Client: The target is a histidine kinase from Thermoflavifilum, and the sequence may be only one domain of it.
Target sequence: MEPNKPQVGQSRPLDLLGKRALIAEQQKLASEISRLKLVLQAHAHDPLRDYILTELCVLEEELVQIEYALQQGDPS
Starting nanobody, numbered straight along the chain: QVQLQESGGGLVQPGGSLRLSCAASGTDFGGNLVGWYRQAPGKERELVASINYSRSPYYAESVEGRFTISRDNVKNTLYLQMNSLKPEDTAMYYCRDEFYGSWGQGTQVTVSS

Computed backbone of the complex, before any changes:
């Protein structure tokens, strides 16, 4: 069940340009996440640890939203 | 790999301001976590501020509210605006790219009356 404000009249498929833009953003976020995970190991016991973990949570949630949008635009 | 060059240090009176710059070359910061550290005589190098791309920055408690980190991704340059400087801010300041583990050569900041 979708949330309270459905994209119901908005089931318009992504066009090629919109899909390419989402794929580019997906690649950017995946790269940022990978780099931060490597940096986190060097800061396991200092003040940047909590900062990096917070940034990772934000980025991973954004990535989930993009992946969901790509599935909606290309059900094939 | 990235090469880092700091500049903008100098001698300033307490309460004064300085703006440090760190130019990156070889490759860009690339969305890496980057930041500023400082080392005072006889002390270990300590973290001052960091920023992940253009997101919310981190600041050490001792500089919060007085220092501002920012970056210009077009010029591939990291900045540290230092206001309300105190004698205890006297140190060699280093730029670091946390992904590559790279350091610059440092720029001296001296706060003295």
């Amino acid at each position: 069940m979708e949330p309270n404000k459905p994209q119901v009249g908005q089931s318009r498929p992504l066009d090629l340009l919109g899909k390419r833009a989402l794929i580019a953003e997906q690649q950017k976020l995946a790269s940022e996440i990978s780099r931060l995970k490597l940096v986190l190991q060097a800061h396991a016991h200092d003040p940047l640890r909590d900062y990096i973990l917070t940034e990772l949570c934000v980025l991973e949630e954004e990535l989930v939203q993009i992946e969901y949008a790509l599935q909606q635009g290309d059900p094939s | 790999q990235v090469q880092l060059q700091e500049s903008g240090g100098g001698l300033v009176q307490p309460g004064g301001s300085l703006r440090l710059s760190c130019a990156a070359s070889g490759t860009d910061f690339g969305g890496n976590l980057v930041g500023w550290y400082r080392q005072a005589p006889g002390k270990e190098r300590e973290l001052v501020a960091s920023i992940n791309y253009s997101r919310s920055p981190y600041y050490a408690e001792s500089v919060e509210g007085r220092f501002t980190i920012s970056r210009d991704n077009v010029k591939n340059t990291l900045y540290l605006q230092m206001n309300s400087l105190k004698p205890e801010d006297t140190a060699m300041y280093y730029c670091r790219d946390e992904f590559y583990g790279s350091w610059g050569q440092g720029t001296q900041v001296t706060v003295s009356s």

Consultant: Every structure and every effect on binding discussed here is computed, not measured: each call rests on how favourably a structure prediction model judged the interface.

Client: Take L33F and F99W together. Leu33, in CDR1, rests against target Leu36, Tyr51 and Ile52. Phe99, in CDR3, lies against target Arg35 and Val39. With both substitutions made, would you call the result a stronger or weaker binder?

Consultant: Weaker, on the prediction. The model can't settle on a placement for either new side chain, so the old contacts can't be counted on. Both substitutions enlarge a hydrophobic residue, and a plausible inference is that the extra bulk doesn't fit. The pair doesn't show which one does the harm. The parent sequence stays as it is.

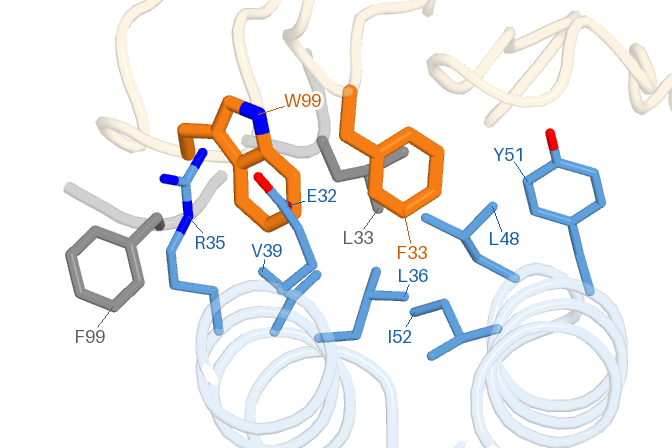
Close-up of L33F and F99W with target Glu32, Arg35, Leu36, Val39, Leu48, Tyr51 and Ile52; the old side chains are gray, the new ones orange and the target's residues blue. These views use one predicted model apiece and draw its polar contacts as dashes; a bond that most other predictions lack is treated as absent in the text.

Client: Next is Y53S, in CDR2. Tyr53 sits against target Lys28. What consequence do you predict for target engagement?

Consultant: Probably stronger engagement. The large aromatic ring gives up its contact with target Lys28, and the small Ser53 forms a hydrogen bond to target Glu32 instead. My inference is that a short polar side chain suits this acidic spot better than a bulky ring. This is a single substitution, so the predicted gain belongs to it. Y53S joins the parent sequence.

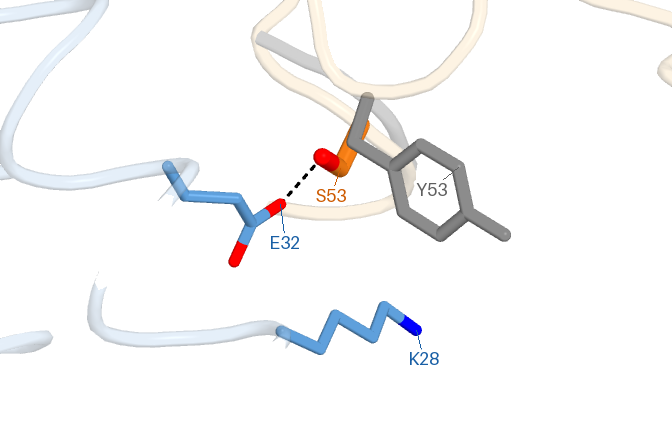
Close-up of Y53S with target Lys28 and Glu32.

Client: On that new parent, consider S50A with F99R. Ser50, in CDR2, only grazes target Leu48 and Tyr51, while Phe99 still covers target Arg35 and Val39. Would this variant bind better or worse than the parent sequence?

Consultant: Worse than the parent, by prediction. Ala50 keeps the same light touch as Ser50. Arg99 still contacts target Arg35, but it loses Val39 and sets two positive charges close together. Tyr58 of the binder also loses its contact with target Leu48. Charge repulsion at 99 is the likelier reason, though the two substitutions were never separated. Neither is kept.

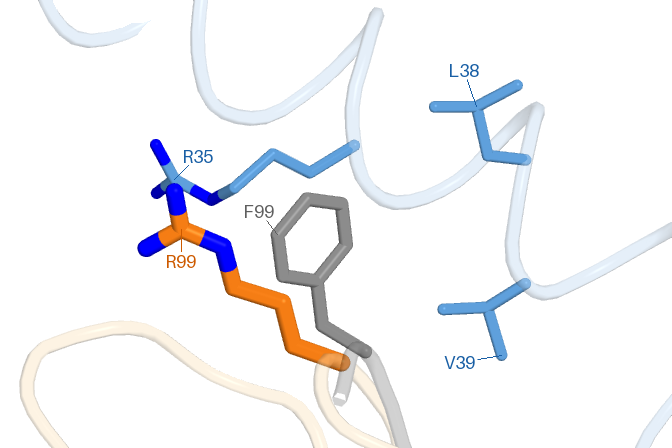
Close-up of F99R with target Arg35, Leu38 and Val39.

Client: Now P57R and Y58F, neighbours at the end of CDR2. Pro57 just brushes target Tyr51, and Tyr58 rests against target Pro47, Leu48 and Tyr51. Does the pair improve binding, or is it a liability?

Consultant: It's a liability, and the predicted loss is large. Neither Arg57 nor Phe58 gets a dependable placement, which leaves the contacts with Pro47, Leu48 and Tyr51 in doubt. Arg57 is the more drastic change, swapping a compact residue for a long charged one, but that is only a suspicion while the two come together. The parent sequence is unchanged.

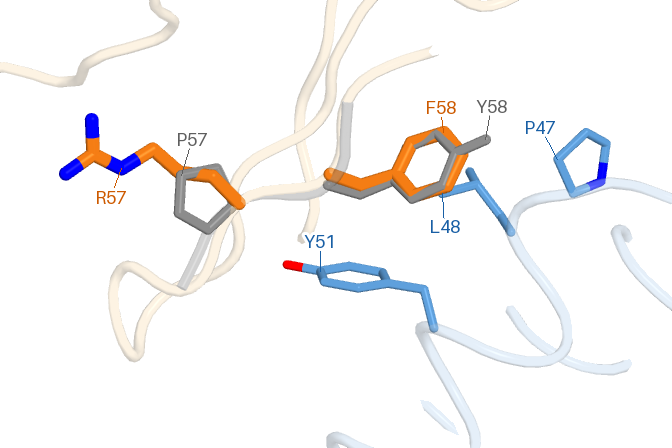
Close-up of P57R and Y58F with target Pro47, Leu48 and Tyr51.

Client: Staying in CDR2, look at S54R with R55V. Ser54 has no steady contact with the target. Arg55 touches target Glu55 and Leu59 and makes a salt bridge with target Glu62. Does the pair improve complementarity at the interface?

Consultant: Yes, binding is predicted to improve. Arg54 takes over the salt bridge with target Glu62, rests against Val58, Leu59 and Glu62, and its backbone hydrogen-bonds to target Glu55. Val55 now lies against target Tyr51, Thr54 and Glu55, with backbone hydrogen bonds to Tyr51 and Glu55. Elsewhere, Gly30 gains a backbone hydrogen bond to target Arg35 and Ser50 a contact with Leu48, while Ser56 loses its backbone bond to Tyr51. The likely benefit is that the positive charge still meets Glu62 while position 55 adds hydrophobic contact. The credit is shared, and both substitutions are carried forward.

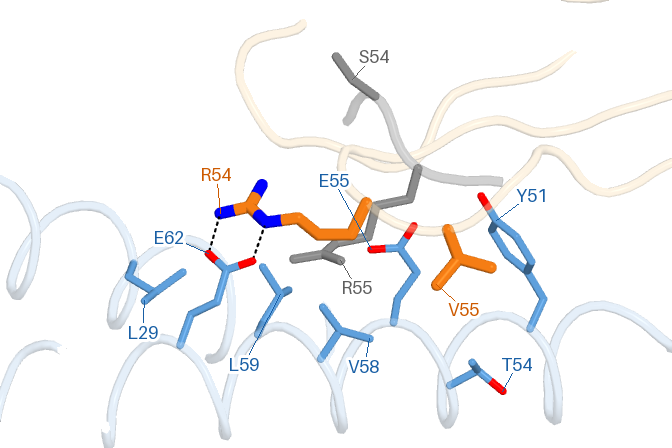
Close-up of S54R and R55V with target Leu29, Tyr51, Thr54, Glu55, Val58, Leu59 and Glu62, the old binder laid onto the new pose.

Client: The next round joins G31I in CDR1 to E98D in CDR3. Gly31 skims target Glu32 and Arg35. Glu98 rests against target Val39 and hydrogen-bonds to target His43. Which ranks higher, the variant or the parent sequence?

Consultant: The parent is predicted to bind more strongly. Ile31 gains contacts with target Lys28, Glu32 and Arg35, and Asp98 keeps both of Glu98's interactions. The one listed loss is Gly30's backbone hydrogen bond to target Arg35. More contact at 31 therefore doesn't bring a better prediction, and the contacts alone don't say which substitution is responsible. Neither is kept.

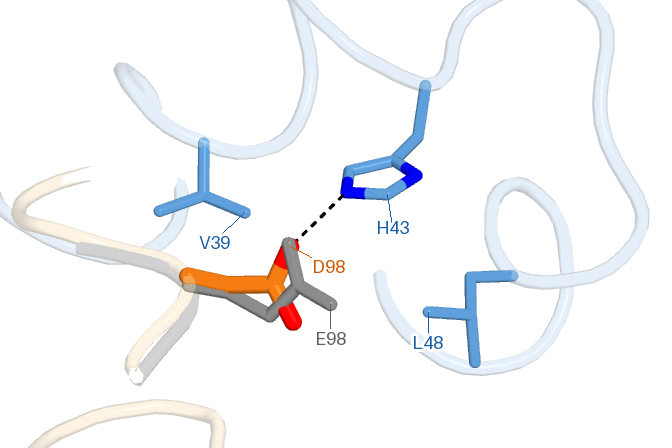
Close-up of E98D with target Val39, His43 and Leu48.

Client: Try F99Y alone, then. It keeps the aromatic ring and adds a hydroxyl group. Is the result a stronger or weaker binder?

Consultant: Neither; the prediction is comparable to before. Tyr99 lies against target Arg35 and Val39 just as Phe99 does. The inference is that the ring does the work here and the added hydroxyl brings no detectable benefit or cost. With nothing gained, the parent sequence keeps Phe99.

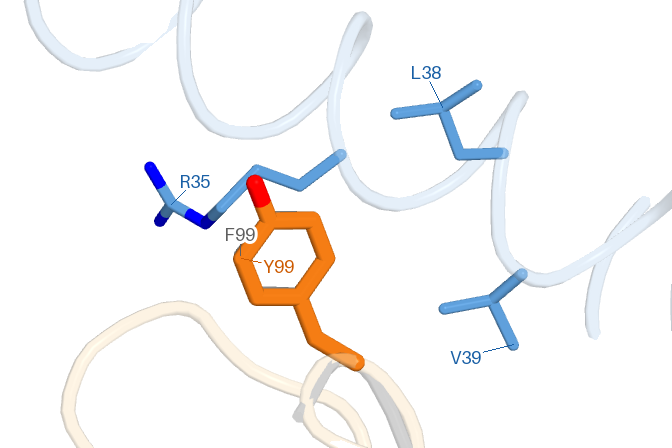
Close-up of F99Y with target Arg35, Leu38 and Val39.

Client: And E98D by itself? It keeps the negative charge on a shorter side chain. Predict the consequence for target engagement.

Consultant: Probably much weaker engagement. Oddly, Asp98 is still shown touching target Val39 and hydrogen-bonding to target His43; only Gly30's backbone bond to target Arg35 disappears. The contacts don't really explain so large a drop. Side-chain length may matter, but that is a guess. Since E98D is harmful alone, it probably accounts for the loss when it was paired with G31I. Glu98 stays.

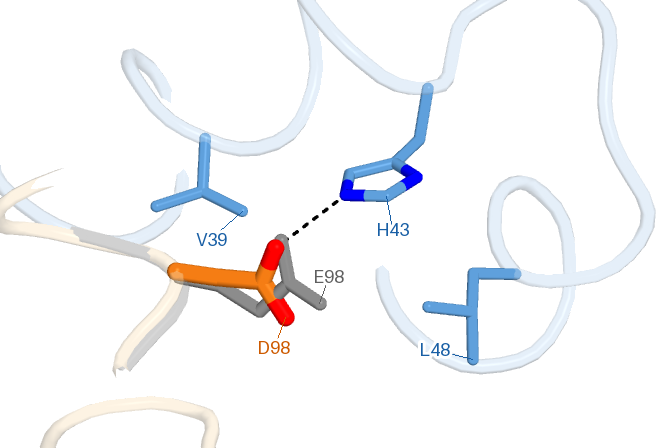
Close-up of E98D on its own with target Val39, His43 and Leu48.

Client: Back to 99 with F99E, which puts a negative charge near target Arg35. Would it bind better or worse than the parent sequence?

Consultant: Much worse, by prediction. An opposite charge beside Arg35 sounds attractive, yet the model finds no reliable position for Glu99. The likely reason is that a charged side chain can't replace the aromatic contact with target Val39. Alongside the neutral F99Y, this suggests that position 99 needs a ring more than a charge partner for Arg35. Phe99 remains.

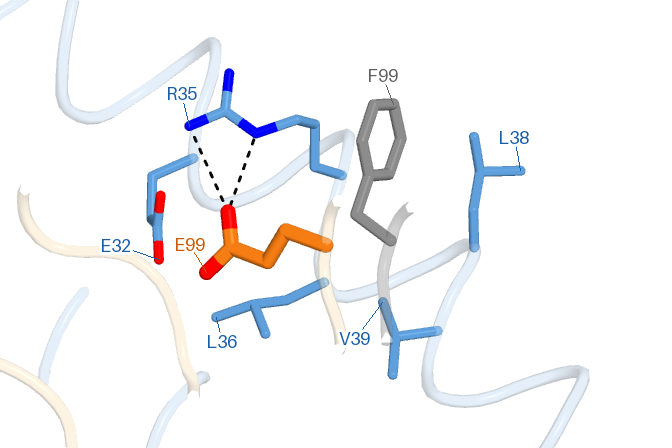
Close-up of F99E with target Glu32, Arg35, Leu36, Leu38 and Val39.

Client: Return to CDR2 with N52A and S56Q. Asn52 hydrogen-bonds to target Glu55 and touches it, and its backbone bonds to target Tyr51. Ser56 only grazes Tyr51. Does the pair improve binding, or is it a liability?

Consultant: It improves binding, on the prediction. Ala52 gives up the side-chain hydrogen bond but keeps the backbone bond to target Tyr51 and rests against Tyr51 and Glu55. Gln56 gains a backbone hydrogen bond to Tyr51. Nearby, Ser53 now bonds to target Glu55 through both backbone and side chain, and Arg54 touches Glu55 too. Gly30's bond to Arg35 and Ser50's contact with Leu48 are lost. A smaller residue at 52 may let the loop sit closer, but the two effects can't be separated. Both substitutions enter the parent sequence.

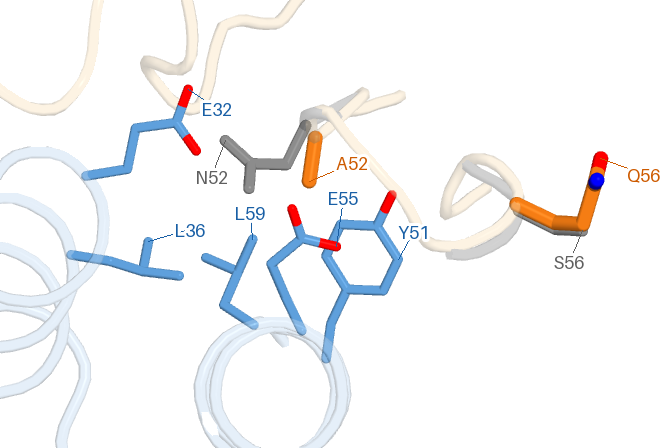
Close-up of N52A and S56Q with target Glu32, Leu36, Tyr51, Glu55 and Leu59.

Client: Now R54S with V55R, which puts the starting residues back at those two positions. In the present parent, Arg54 makes salt bridges with target Glu32 and Glu62. Does the reversal improve complementarity?

Consultant: No, binding is predicted to worsen. Ser54 keeps hydrogen bonds to target Glu55 but loses both salt bridges and the contacts with Val58 and Leu59. Arg55 finds no lasting partner, so Val55's contacts with Tyr51, Thr54 and Glu55 go as well, along with Ser53's bonds to Glu55. Losing charge pairing with the acidic residues is a sensible explanation. The result agrees with the earlier gain from the opposite swap, again only as a pair.

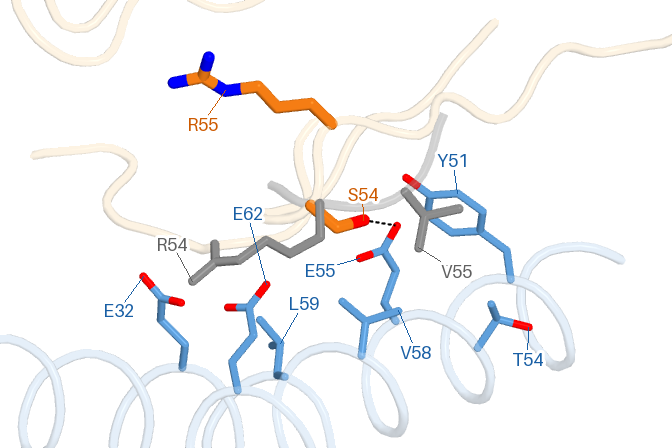
Close-up of R54S and V55R with target Glu32, Tyr51, Thr54, Glu55, Val58, Leu59 and Glu62.

Client: What about R54Q with P57F? One removes the arginine's charge, and the other puts a large ring where Pro57 lightly touches target Tyr51. Rank the variant against the parent sequence.

Consultant: The parent is predicted to bind far more strongly. The model places neither Gln54 nor Phe57 with confidence, so Arg54's whole set of contacts is in question. Gln54 can't form salt bridges with target Glu32 and Glu62, which probably contributes. Phe57 may add a problem of bulk, but this round can't divide the blame. The parent sequence is retained.

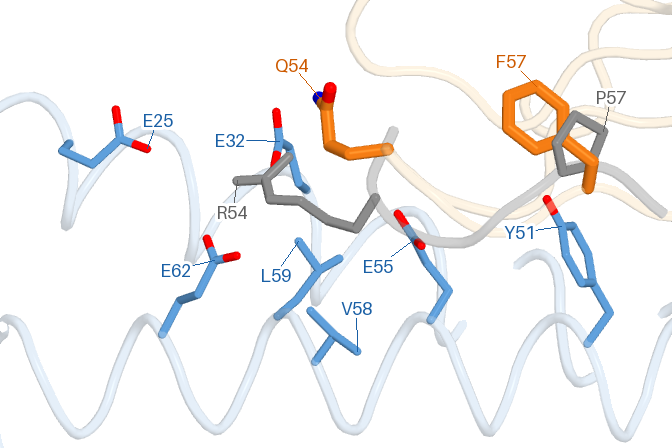
Close-up of R54Q and P57F with target Glu25, Glu32, Tyr51, Glu55, Val58, Leu59 and Glu62, the variant laid onto the earlier design's pose.

Client: Combine A52K with F99Y. Lys52 would bring a positive charge close to target Glu32 and Glu55. Stronger or weaker?

Consultant: Much weaker, by prediction. Lys52 does form a salt bridge with target Glu32, touches Leu36 and Glu55, and keeps the backbone bond to Tyr51. Tyr99 keeps Phe99's contacts and adds Leu36. Yet Asn32 loses its hydrogen bond to target Arg35, Tyr58 loses Leu48, and Glu98 trades Val39 for Leu48. F99Y was neutral alone in an earlier parent, so suspicion falls on the long, charged Lys52. One new salt bridge doesn't guarantee a better interface.

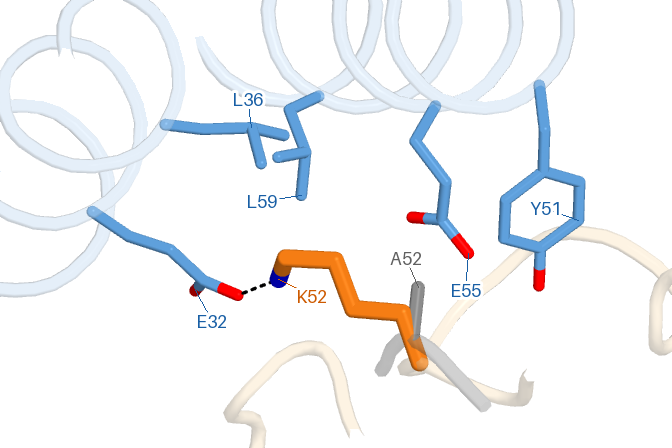
Close-up of A52K with target Glu32, Leu36, Tyr51, Glu55 and Leu59.

Client: Consider P57G alone, the smallest possible side chain at that position. What happens to target engagement?

Consultant: Probably no change. Gly57 brushes target Tyr51 as lightly as Pro57 does, and no other contact shifts. With so little of the side chain engaged, there is little to lose. It also shows that proline itself isn't essential here, at least in the prediction. The parent sequence keeps Pro57.

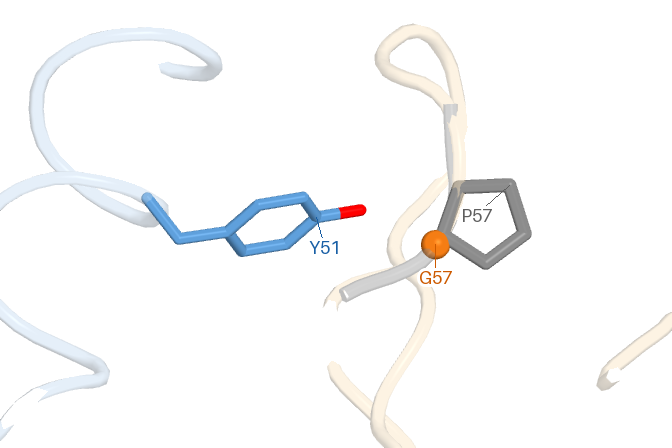
Close-up of P57G with target Tyr51.

Client: Next, A52Q with Q56S: a longer polar residue at 52, and the original serine back at 56. Better or worse than the parent sequence?

Consultant: Neither; the two are predicted to be about the same. Gln52 adds a hydrogen bond to target Glu32 and contact with Leu36 while keeping Ala52's interactions. Ser56 loses the backbone bond to Tyr51. Ser53 switches its side-chain bond to Glu32, Leu33 and Ser50 gain contacts with Leu36 and Leu48, and Arg54 loses its contact with Glu55. Gains and losses may cancel, so this isn't proof that each substitution is neutral.

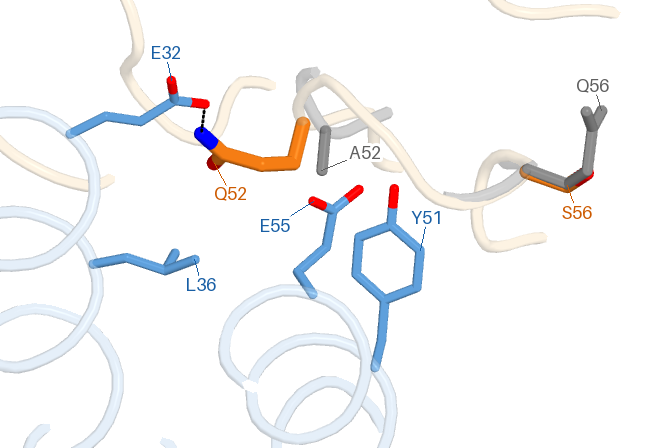
Close-up of A52Q and Q56S with target Glu32, Leu36, Tyr51 and Glu55.

Client: Y58F comes back, this time with F99Y. One ring loses a hydroxyl and the other gains one. Improvement or liability?

Consultant: Neither; the pair is predicted to be neutral. Phe58 stays against target Pro47, Leu48 and Tyr51, and Tyr99 stays against Arg35 and Val39. The aromatic rings seem to matter more than their hydroxyls. This also makes P57R the stronger suspect in the earlier failure with Y58F, although the parent sequence was different then. No change is adopted.

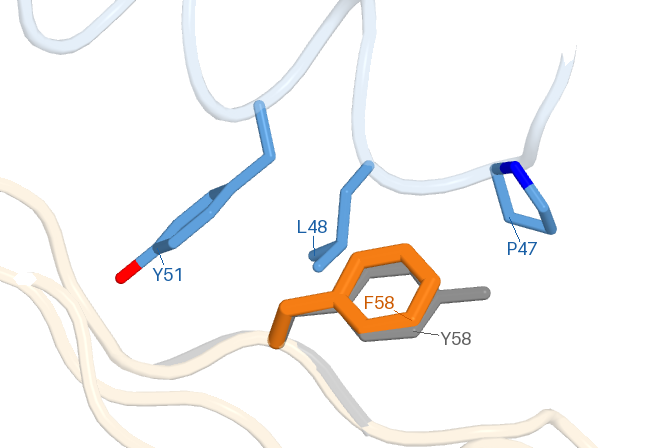
Close-up of Y58F with target Pro47, Leu48 and Tyr51.

Client: R96T is a single substitution at the start of CDR3. Arg96 comes only marginally near target His43. Does swapping it for a small, uncharged residue improve complementarity?

Consultant: No, binding is predicted to worsen. Thr96 has no steady contact, but Arg96 had little to lose. The other shifts are mixed: Leu33 and Phe99 gain target Leu36, while Asn32 loses its hydrogen bond to Arg35 and Tyr58 loses Leu48. Arg96 may help indirectly, but the contacts don't establish how. It stays.

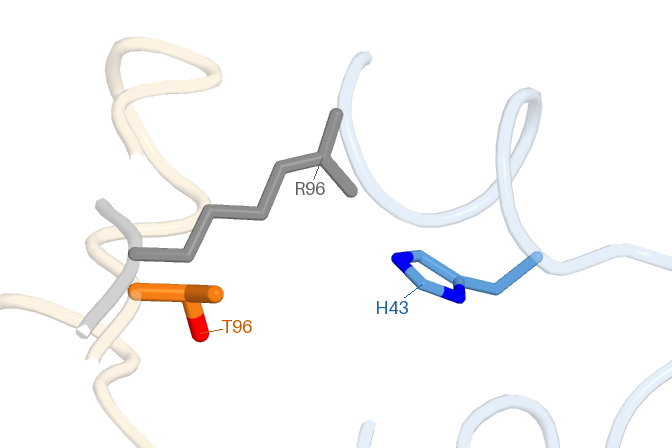
Close-up of R96T with target His43.

Client: Now S53Y with E98I. Ser53 hydrogen-bonds to target Glu55 through backbone and side chain, and Glu98 bonds to target His43. How does the variant rank?

Consultant: The parent is predicted to bind far more strongly. Neither Tyr53 nor Ile98 has a trustworthy placement. Isoleucine can't replace Glu98's side-chain hydrogen bond, and Tyr53 restores the bulk whose removal helped earlier. Both are plausible causes, and the round doesn't separate them. The parent sequence holds.

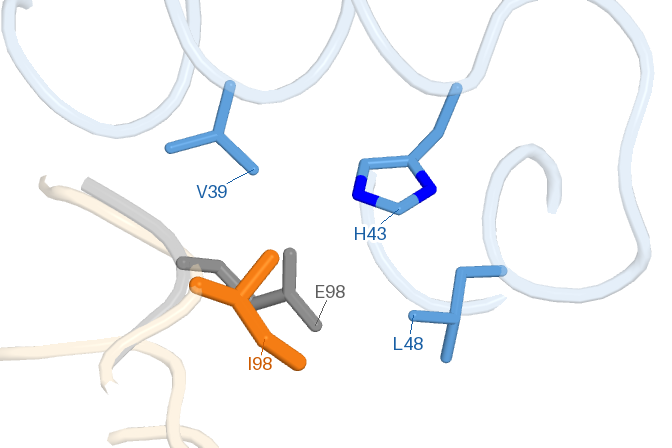
Close-up of E98I with target Val39, His43 and Leu48, the variant laid onto the earlier design's pose.

Client: Finally for CDR1, G31Y with L33Y, two large aromatics. Gly31 skims target Glu32, and Leu33 rests against Tyr51 and Ile52. Stronger or weaker?

Consultant: Much weaker, by prediction, even though contacts are added. Tyr31 reaches target Lys28, and Tyr33 touches Leu36, Val39, Tyr51 and Ile52. Phe99 gains Leu36 and Tyr100 gains Arg35. Against that, Asn32 loses its bond to Arg35, and Val55 its backbone bond to Tyr51. Added bulk may disturb the better-placed parts, but neither substitution can be blamed alone.

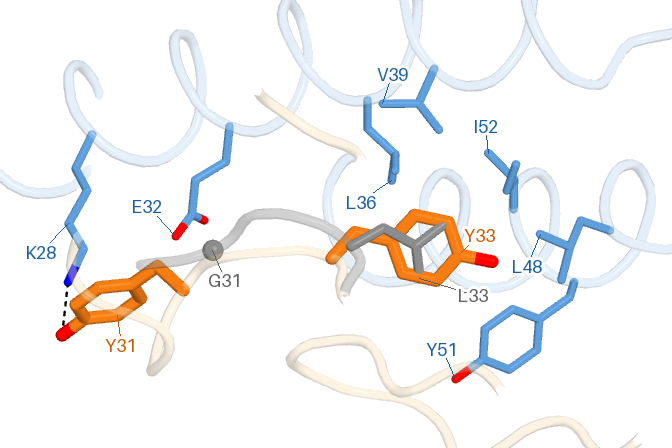
Close-up of G31Y and L33Y with target Lys28, Glu32, Leu36, Val39, Leu48, Tyr51 and Ile52.

Client: Which sequence stands as the overall best?

Consultant: The parent sequence that took in N52A and S56Q. It differs from the start by N52A, Y53S, S54R, R55V and S56Q, all in CDR2. It is predicted to bind far better than the start, though its modelled interface merits only moderate confidence.
Best design: QVQLQESGGGLVQPGGSLRLSCAASGTDFGGNLVGWYRQAPGKERELVASIASRVQPYYAESVEGRFTISRDNVKNTLYLQMNSLKPEDTAMYYCRDEFYGSWGQGTQVTVSS

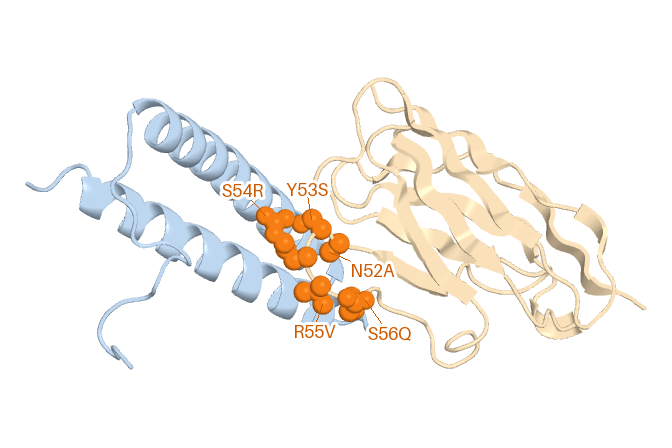
The whole final complex, target pale blue and binder pale orange, with the side chains that differ from the start as orange spheres.

Client: What does this target want from a binder?

Consultant: The predictions favor a CDR2 that matches the target's acidic residues without crowding them. Serine suits position 53. Arginine at 54 with valine at 55 is favored as a pair: the arginine meets target Glu32 and Glu62, and the valine covers Tyr51 and Thr54. Position 52 seems to accept alanine, and perhaps glutamine, but lysine is suspect despite its salt bridge. Glutamine at 56 arrived in a winning pair, so its own share is unknown.

Keep position 57 small: glycine matches proline, while arginine and phenylalanine each appeared in a badly failing pair. Position 58 wants an aromatic ring against Pro47, Leu48 and Tyr51, and phenylalanine looks tolerable there. Position 99 also wants a ring, either phenylalanine or tyrosine, over Arg35 and Val39. Avoid glutamate there; arginine and tryptophan look doubtful, though both were tried only in pairs.

Keep glutamate at 98, since even aspartate is predicted to cost a lot, and arginine at 96 over threonine. In CDR1, keep Gly31 and Leu33 for now, because larger replacements appeared only in losing pairs. Above all, don't count contacts alone: several variants gained them and were still predicted to bind less well.